# Shaping a minibinder against an isochorismatase family protein

The starting design is a 63-residue helical minibinder that rests its first helix against a mostly helical patch of the target, an isochorismatase family protein. All structures and outcomes here are computational predictions, not experimental measurements.

Target sequence: MSGLRRRAVREESQENDYERAGLDGSLTPGTSPALLLVDPARAYVDPDCPLYAGVEPAVEAMRALLAGARRAGIPVVVTRVRFRPDGGDGGVFFRKVPTLRVFAEGSPYGDFIDGLAPTPDELTVTKQYPSAFFGTSLAAYLTANRIDTLLIGGLSTSGCVRATALDAMQHGFVPVVVEDAVGDRDPDVHAANLFDIRHKIGEVWPLERVMGYLAGAAPRGERP

Starting binder: NDEENNEYLMIIADWAAGRLERMLETGDYTDEELVKILNVIIDSLEGMPPSARREAARRLARR

Predicted complex (target, then binder):
């Protein structure tokens, strides 16, 4: 009760100020979307992991989103974080967040959550940093497949999701973060980051709106 | 095919049921939100043939 009311009141007050500043634009998703699931890793839903975040509702929404994307026949990309066992490829990020060692190669915590693993025909992007675009082939892949819109679910809202949405926009894709299908350990941090994404980066849509868009879209990624 | 459609609708219904459970546990919802989520569940079940609806109902009841 109070959490929903607090979020709604905060968003209304901040929304009024942002409208006065002209930060109220919107982007129209194109006709060539792909789904990107960011880091749906067991680490975030295993209570024994230090990174446990209690984001099971977002995981349920991710399963629904993934099913919708597959039904629509659009490209699916899933990311994972993986480091060498010694953390040698983790740079400053690994030093900043030592808990990232749960994503060392061989750790089960880096495995995909049940029901969210990509198929062999779907692209897996392995990354060491927050943005799925940083140091990866993601931008080239999306461009080669003539993708104009990126539907984004995954974990965490304030971390890899936000960084990835920002880079998607900067690369010229329309980012649509799926509100129900992203999650974070702190609800206030989650809400603040979605607010920023919505006003400065891209779109934030509830799952039902994304599912309606998918039902109306008929992307054939290799067709004009 | 009918089996793929039923599984898709089951996944949607399962997500909606989970959301409904959390809404009822916390009391954190408006009348509009409650109606919307109930309609998602109902619409998903209506999209299935009767035999699939019975199996879906059993799965949702086990939540």

The binder's Tyr8, Ile11, Ile12 and Trp15 cover a target surface that includes Ala61, Ala64, Ala67, Leu207 and Met211. At one end, binder Asn5 hydrogen-bonds to target Arg71; at the other, binder Arg22 forms a salt bridge with target Glu60. Each trial mutates the binder and is compared with the baseline, the best design so far.

## 1. What does valine in place of Ile37 do?

Ile37, in the second helix, has no lasting contact with the target. The mutation is predicted to be tolerated, without gain, and the baseline stays. Valine makes no steady contact either, so the missing methyl group probably matters little.

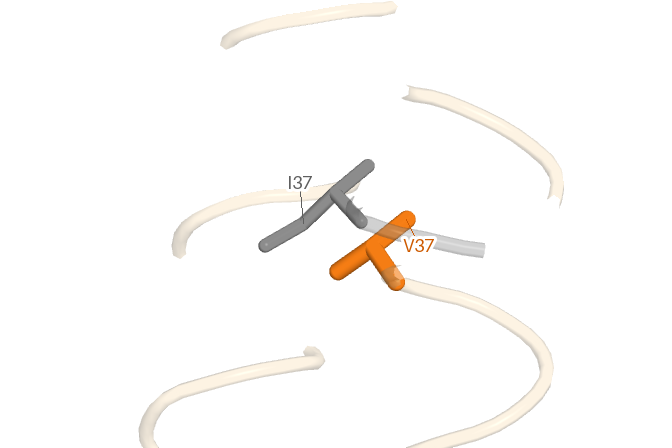
Valine in place of Ile37, with the old side chain gray, the new one orange, and no target residue (blue in other close-ups) near enough to draw. These views use one predicted model apiece and draw its polar contacts as dashes; the description keeps to bonds found in a majority of the models.

## 2. How about alanine in place of Arg22 and proline in place of Glu33?

Besides pairing with Glu60, Arg22 leans on target Pro57; Glu33, in the second helix, has no steady partner. The pair is predicted to be severely damaging and is discarded. No reliable binding mode emerges. Alanine cannot form the salt bridge and proline may disturb the helix, so either could be responsible.

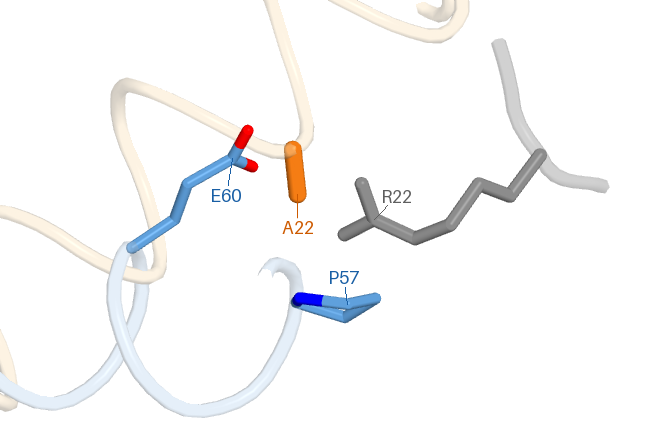
Alanine in place of Arg22, overlaid on the baseline pose beside target Pro57 and Glu60.

## 3. What follows from tryptophan in place of Ile11 and methionine in place of Thr26?

Ile11 sits against target Arg63, Ala64 and Ala67, while Thr26, also in the first helix, grazes target Met1. This variant falls far behind in the prediction and is dropped. Its placement becomes uncertain. Tryptophan may be too bulky here, though its effect cannot be separated from methionine's.

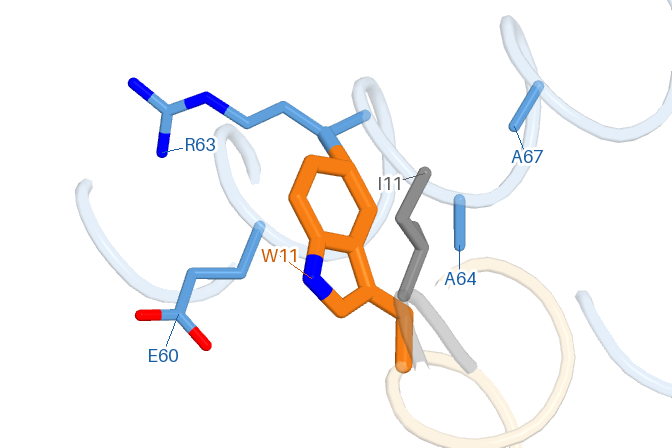
Tryptophan in place of Ile11, with target Glu60, Arg63, Ala64 and Ala67.

## 4. What about asparagine in place of Leu9?

Leu9 lies in the first helix without steadily touching the target. The mutant outperforms in silico and becomes the baseline. Asn9 hydrogen-bonds to target Arg71, probably because its amide offers an acceptor that leucine lacks.

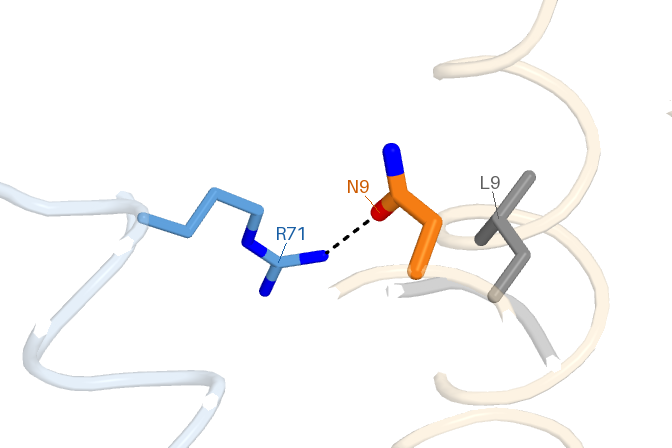
Asparagine in place of Leu9, beside target Arg71.

## 5. How do tryptophan in place of Tyr8 and tyrosine in place of Arg19 fare?

In the first helix, Tyr8 now rests on target Ala67, Arg70 and Arg71, and Arg19 forms salt bridges with target Asp180 and Glu208. Together the mutations are expected to hurt badly, so neither is kept. The binder finds no convincing position. The larger ring at position 8, the lost charge at 19, or both may be at fault.

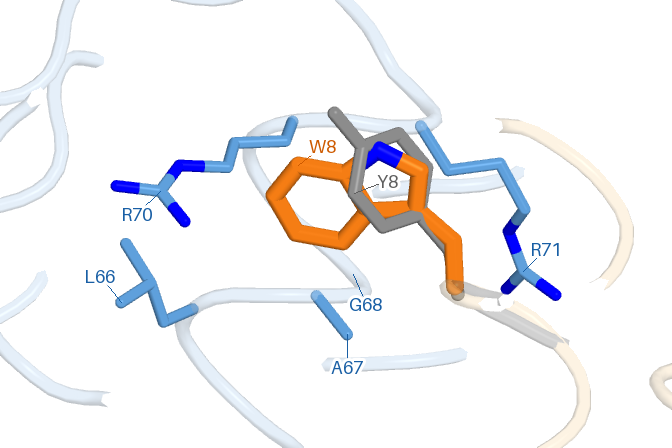
Tryptophan in place of Tyr8, overlaid on the baseline pose near target Ala67, Arg70 and Arg71.

## 6. And aspartate in place of Tyr8?

Tyrosine's ring spans target Ala67, Arg70 and Arg71. The mutant underperforms in silico, and tyrosine stays. Asp8 touches only Ala67, although binder Ser44 gains a hydrogen bond to Arg71. An acid might seem suited to two arginines, but its short side chain apparently cannot replace the ring's broad contact.

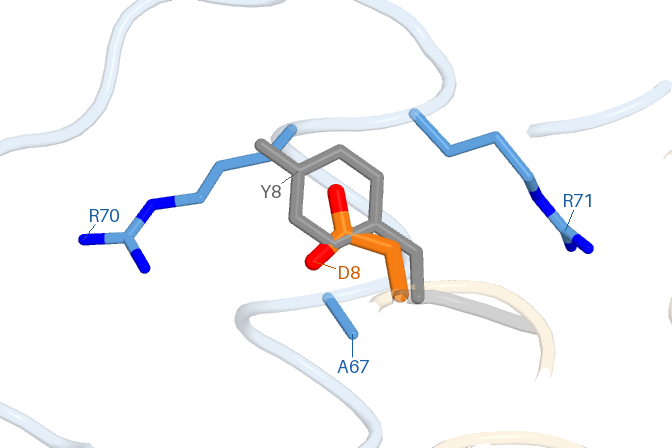
Aspartate in place of Tyr8, with target Ala67, Arg70 and Arg71.

## 7. What comes of glutamine in place of Glu33 and asparagine in place of Ser44?

Both sit in the second helix, where Glu33 has no steady partner and Ser44 only brushes target Arg71. The variant comes out about level in the prediction, leaving the baseline unchanged. Neither new residue engages the target, suggesting little was at stake in this pose.

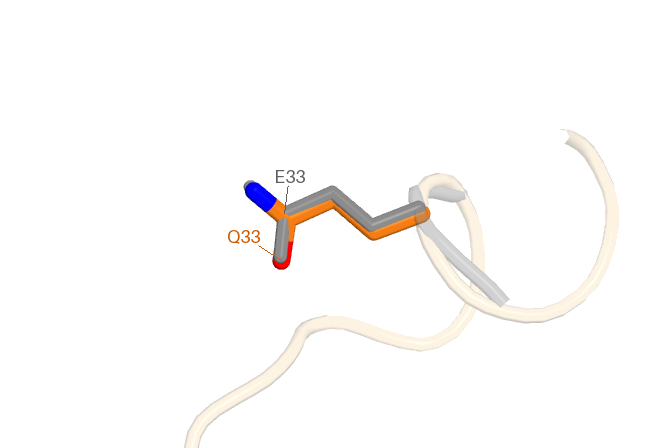
Glutamine in place of Glu33, with the old binder overlaid on the new pose and no target residue within drawing range.

## 8. What happens with isoleucine in place of Arg19?

Arg19 pairs with the target's acidic Asp180 and Glu208. The mutation is predicted to destabilize the complex and is rejected. Ile19 makes no lasting contact, the binder shifts, and its Lys36 picks up a salt bridge with Glu208. That bridge apparently cannot make up for arginine's two.

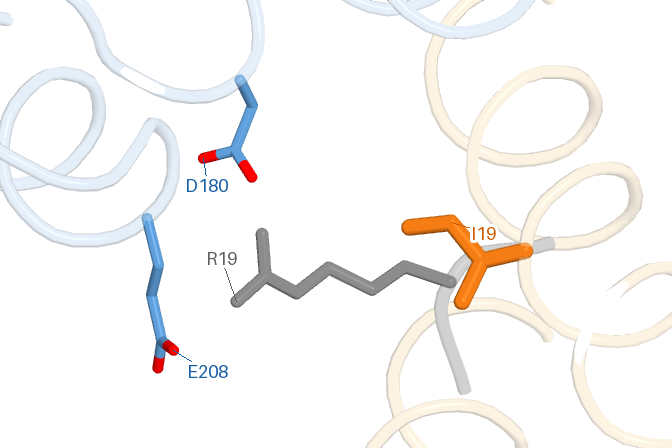
Isoleucine in place of Arg19, near target Asp180 and Glu208.

## 9. How does asparagine in place of Trp15 fare?

Trp15 stretches across target Glu60, Ala61, Ala64, Asp180 and Leu207. The change is predicted to be highly damaging, so tryptophan remains. The model no longer places the binder with confidence, probably because a small polar group cannot cover this wide, partly nonpolar surface.

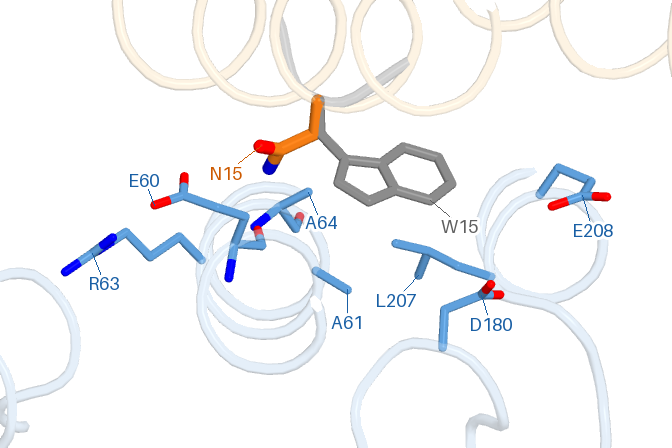
Asparagine in place of Trp15, overlaid on the baseline pose near target Glu60, Ala61, Ala64, Asp180 and Leu207.

## 10. What does phenylalanine in place of Tyr29 do?

Tyr29 sits in a loop, with no steady target contact. The mutation is predicted to be advantageous and is carried forward. Phe29 has no steady partner either, so the contacts do not explain the gain.

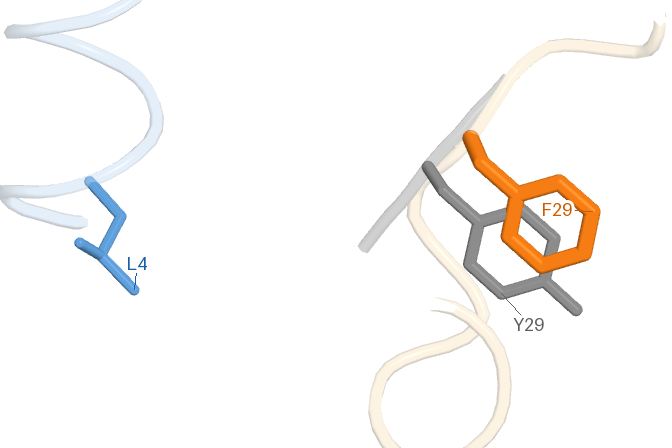
Phenylalanine in place of Tyr29, with target Leu4.

## 11. What about arginine in place of Lys36 and valine in place of Ile37?

In the second helix, Lys36 rests on target Glu208, close to the like-charged Arg209, while Ile37 just grazes Glu208. The pair comes out ahead in the prediction, and both mutations join the baseline.

Arg36 lies against Glu208 and Arg209 despite the matching charge of the latter, and Val37 settles onto Glu208. Binder Arg19 loses its bridge to Asp180. Closer packing may explain the gain. Valine alone was neutral on an earlier baseline, but neither mutation is isolated on this one.

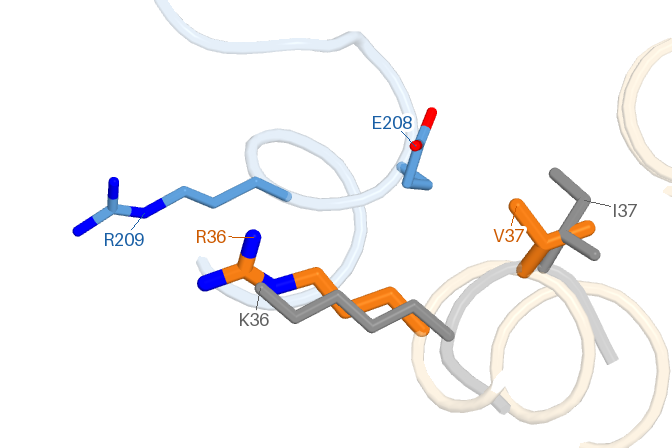
Arginine in place of Lys36 and valine in place of Ile37, beside target Glu208 and Arg209.

## 12. How about methionine in place of Arg19?

Arg19 now forms a salt bridge with target Glu208 alone. The mutant underperforms by a wide margin in silico and is set aside.

Met19 scarcely reaches Asp180, and the binder shifts. Its Asn5 replaces Asn9 as the partner of Arg71, Tyr8 leaves Arg70, Ile12 trades Ala67 for Ala64, and Asp14 approaches the similarly charged target Glu60. As with isoleucine, losing the positive charge seems to loosen the helix's anchoring.

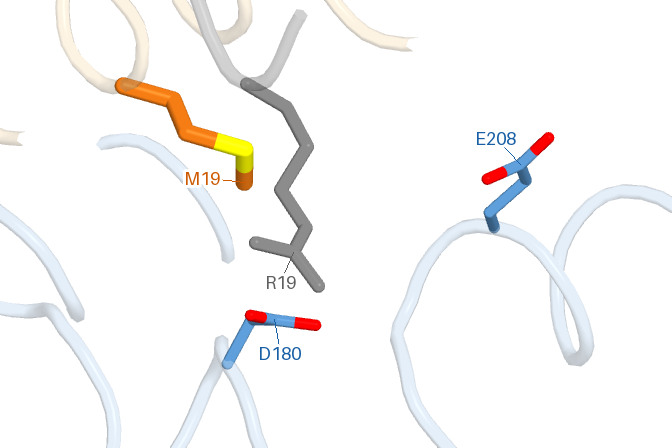
Methionine in place of Arg19, near target Asp180 and Glu208.

## 13. What follows from serine in place of Ile12 and lysine in place of Val37?

Ile12 nestles against target Ala67, Gly68, Arg71 and Met211, and Val37 touches Glu208. These mutations are predicted to destabilize the complex sharply, so the baseline stands. No dependable pose is found. Serine would remove much of a central nonpolar contact, but lysine may share the blame.

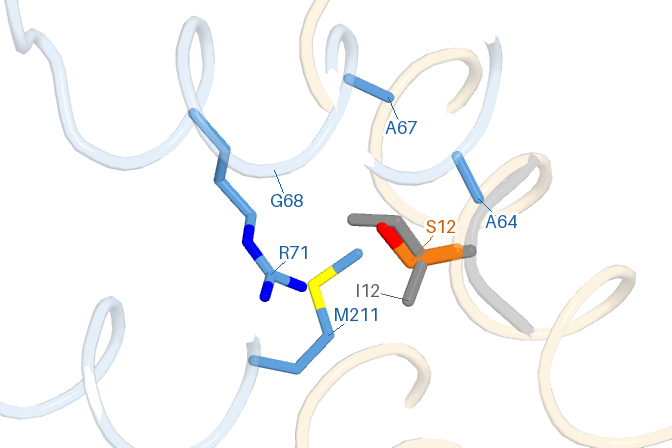
Serine in place of Ile12, overlaid on the baseline pose near target Ala67, Gly68, Arg71 and Met211.

## 14. How do threonine in place of Trp15 and aspartate in place of Glu33 fare?

Trp15 covers target Ala61, Ala64, Asp180 and Leu207, while Glu33 skims Glu208. The variant lands far behind in the prediction and is dropped. Its position on the target is unresolved. The earlier asparagine result points toward the missing tryptophan ring, though aspartate is not tested separately.

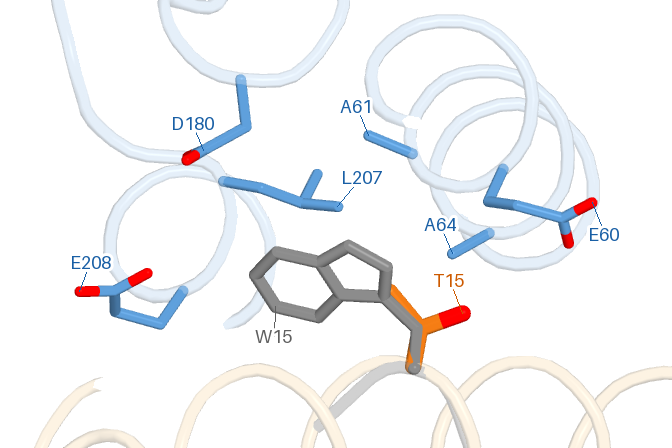
Threonine in place of Trp15, overlaid on the baseline pose near target Ala61, Ala64, Asp180 and Leu207.

## 15. What does glutamate in place of Arg36 do?

Arg36 contacts target Glu208 and Arg209. Reversing its charge is predicted to be tolerated but no better, so arginine stays. Glu36 touches both residues, forming a salt bridge with Arg209 while sitting near the like charge of Glu208. Attraction and repulsion may roughly cancel for either charge.

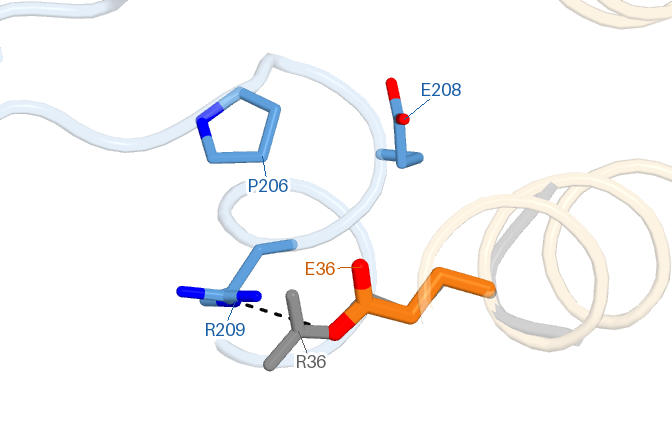
Glutamate in place of Arg36, with target Pro206, Glu208 and Arg209.

## The resulting design

The best design, from trial 11, carries Asn9, Phe29, Arg36 and Val37. It comes out far ahead of the start in the prediction, with a confidently modelled interface.

Final binder: NDEENNEYNMIIADWAAGRLERMLETGDFTDEELVRVLNVIIDSLEGMPPSARREAARRLARR

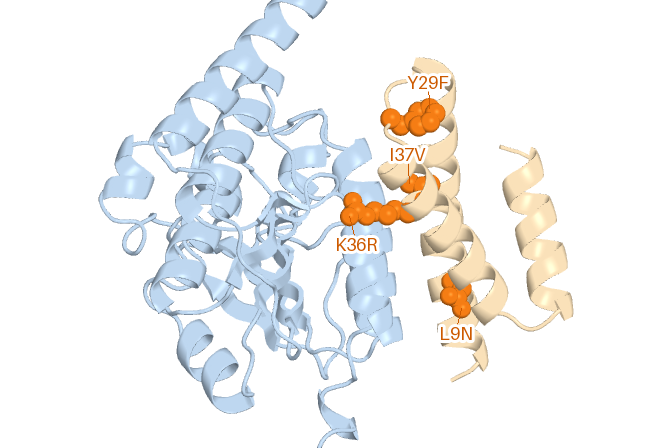
The final complex, with the target pale blue, the binder pale orange and the mutated side chains as orange spheres.

## What this target wants

The predictions favor a helix that covers the target's alanine-rich patch with nonpolar side chains: a large aromatic at binder position 15, tyrosine at 8, and isoleucines at 11 and 12, though those two were only changed alongside other mutations. Polar contacts flank this core, with a hydrogen-bond acceptor at 9 for target Arg71 and a positive side chain at 19 for target Glu208.

The second helix adds support. Val37 and Val40 lie against Glu208, Val40 also meets Met211, and Ser44 hydrogen-bonds to Arg71. Position 36 accepts either arginine or glutamate, and phenylalanine is preferred at 29 for unclear reasons.

The predictions argue against small polar residues at 8 or 15 and nonpolar ones at 19. Tryptophan at 8 or 11, serine at 12, alanine at 22 and proline at 33 also merit caution, although each was seen only in a double mutant.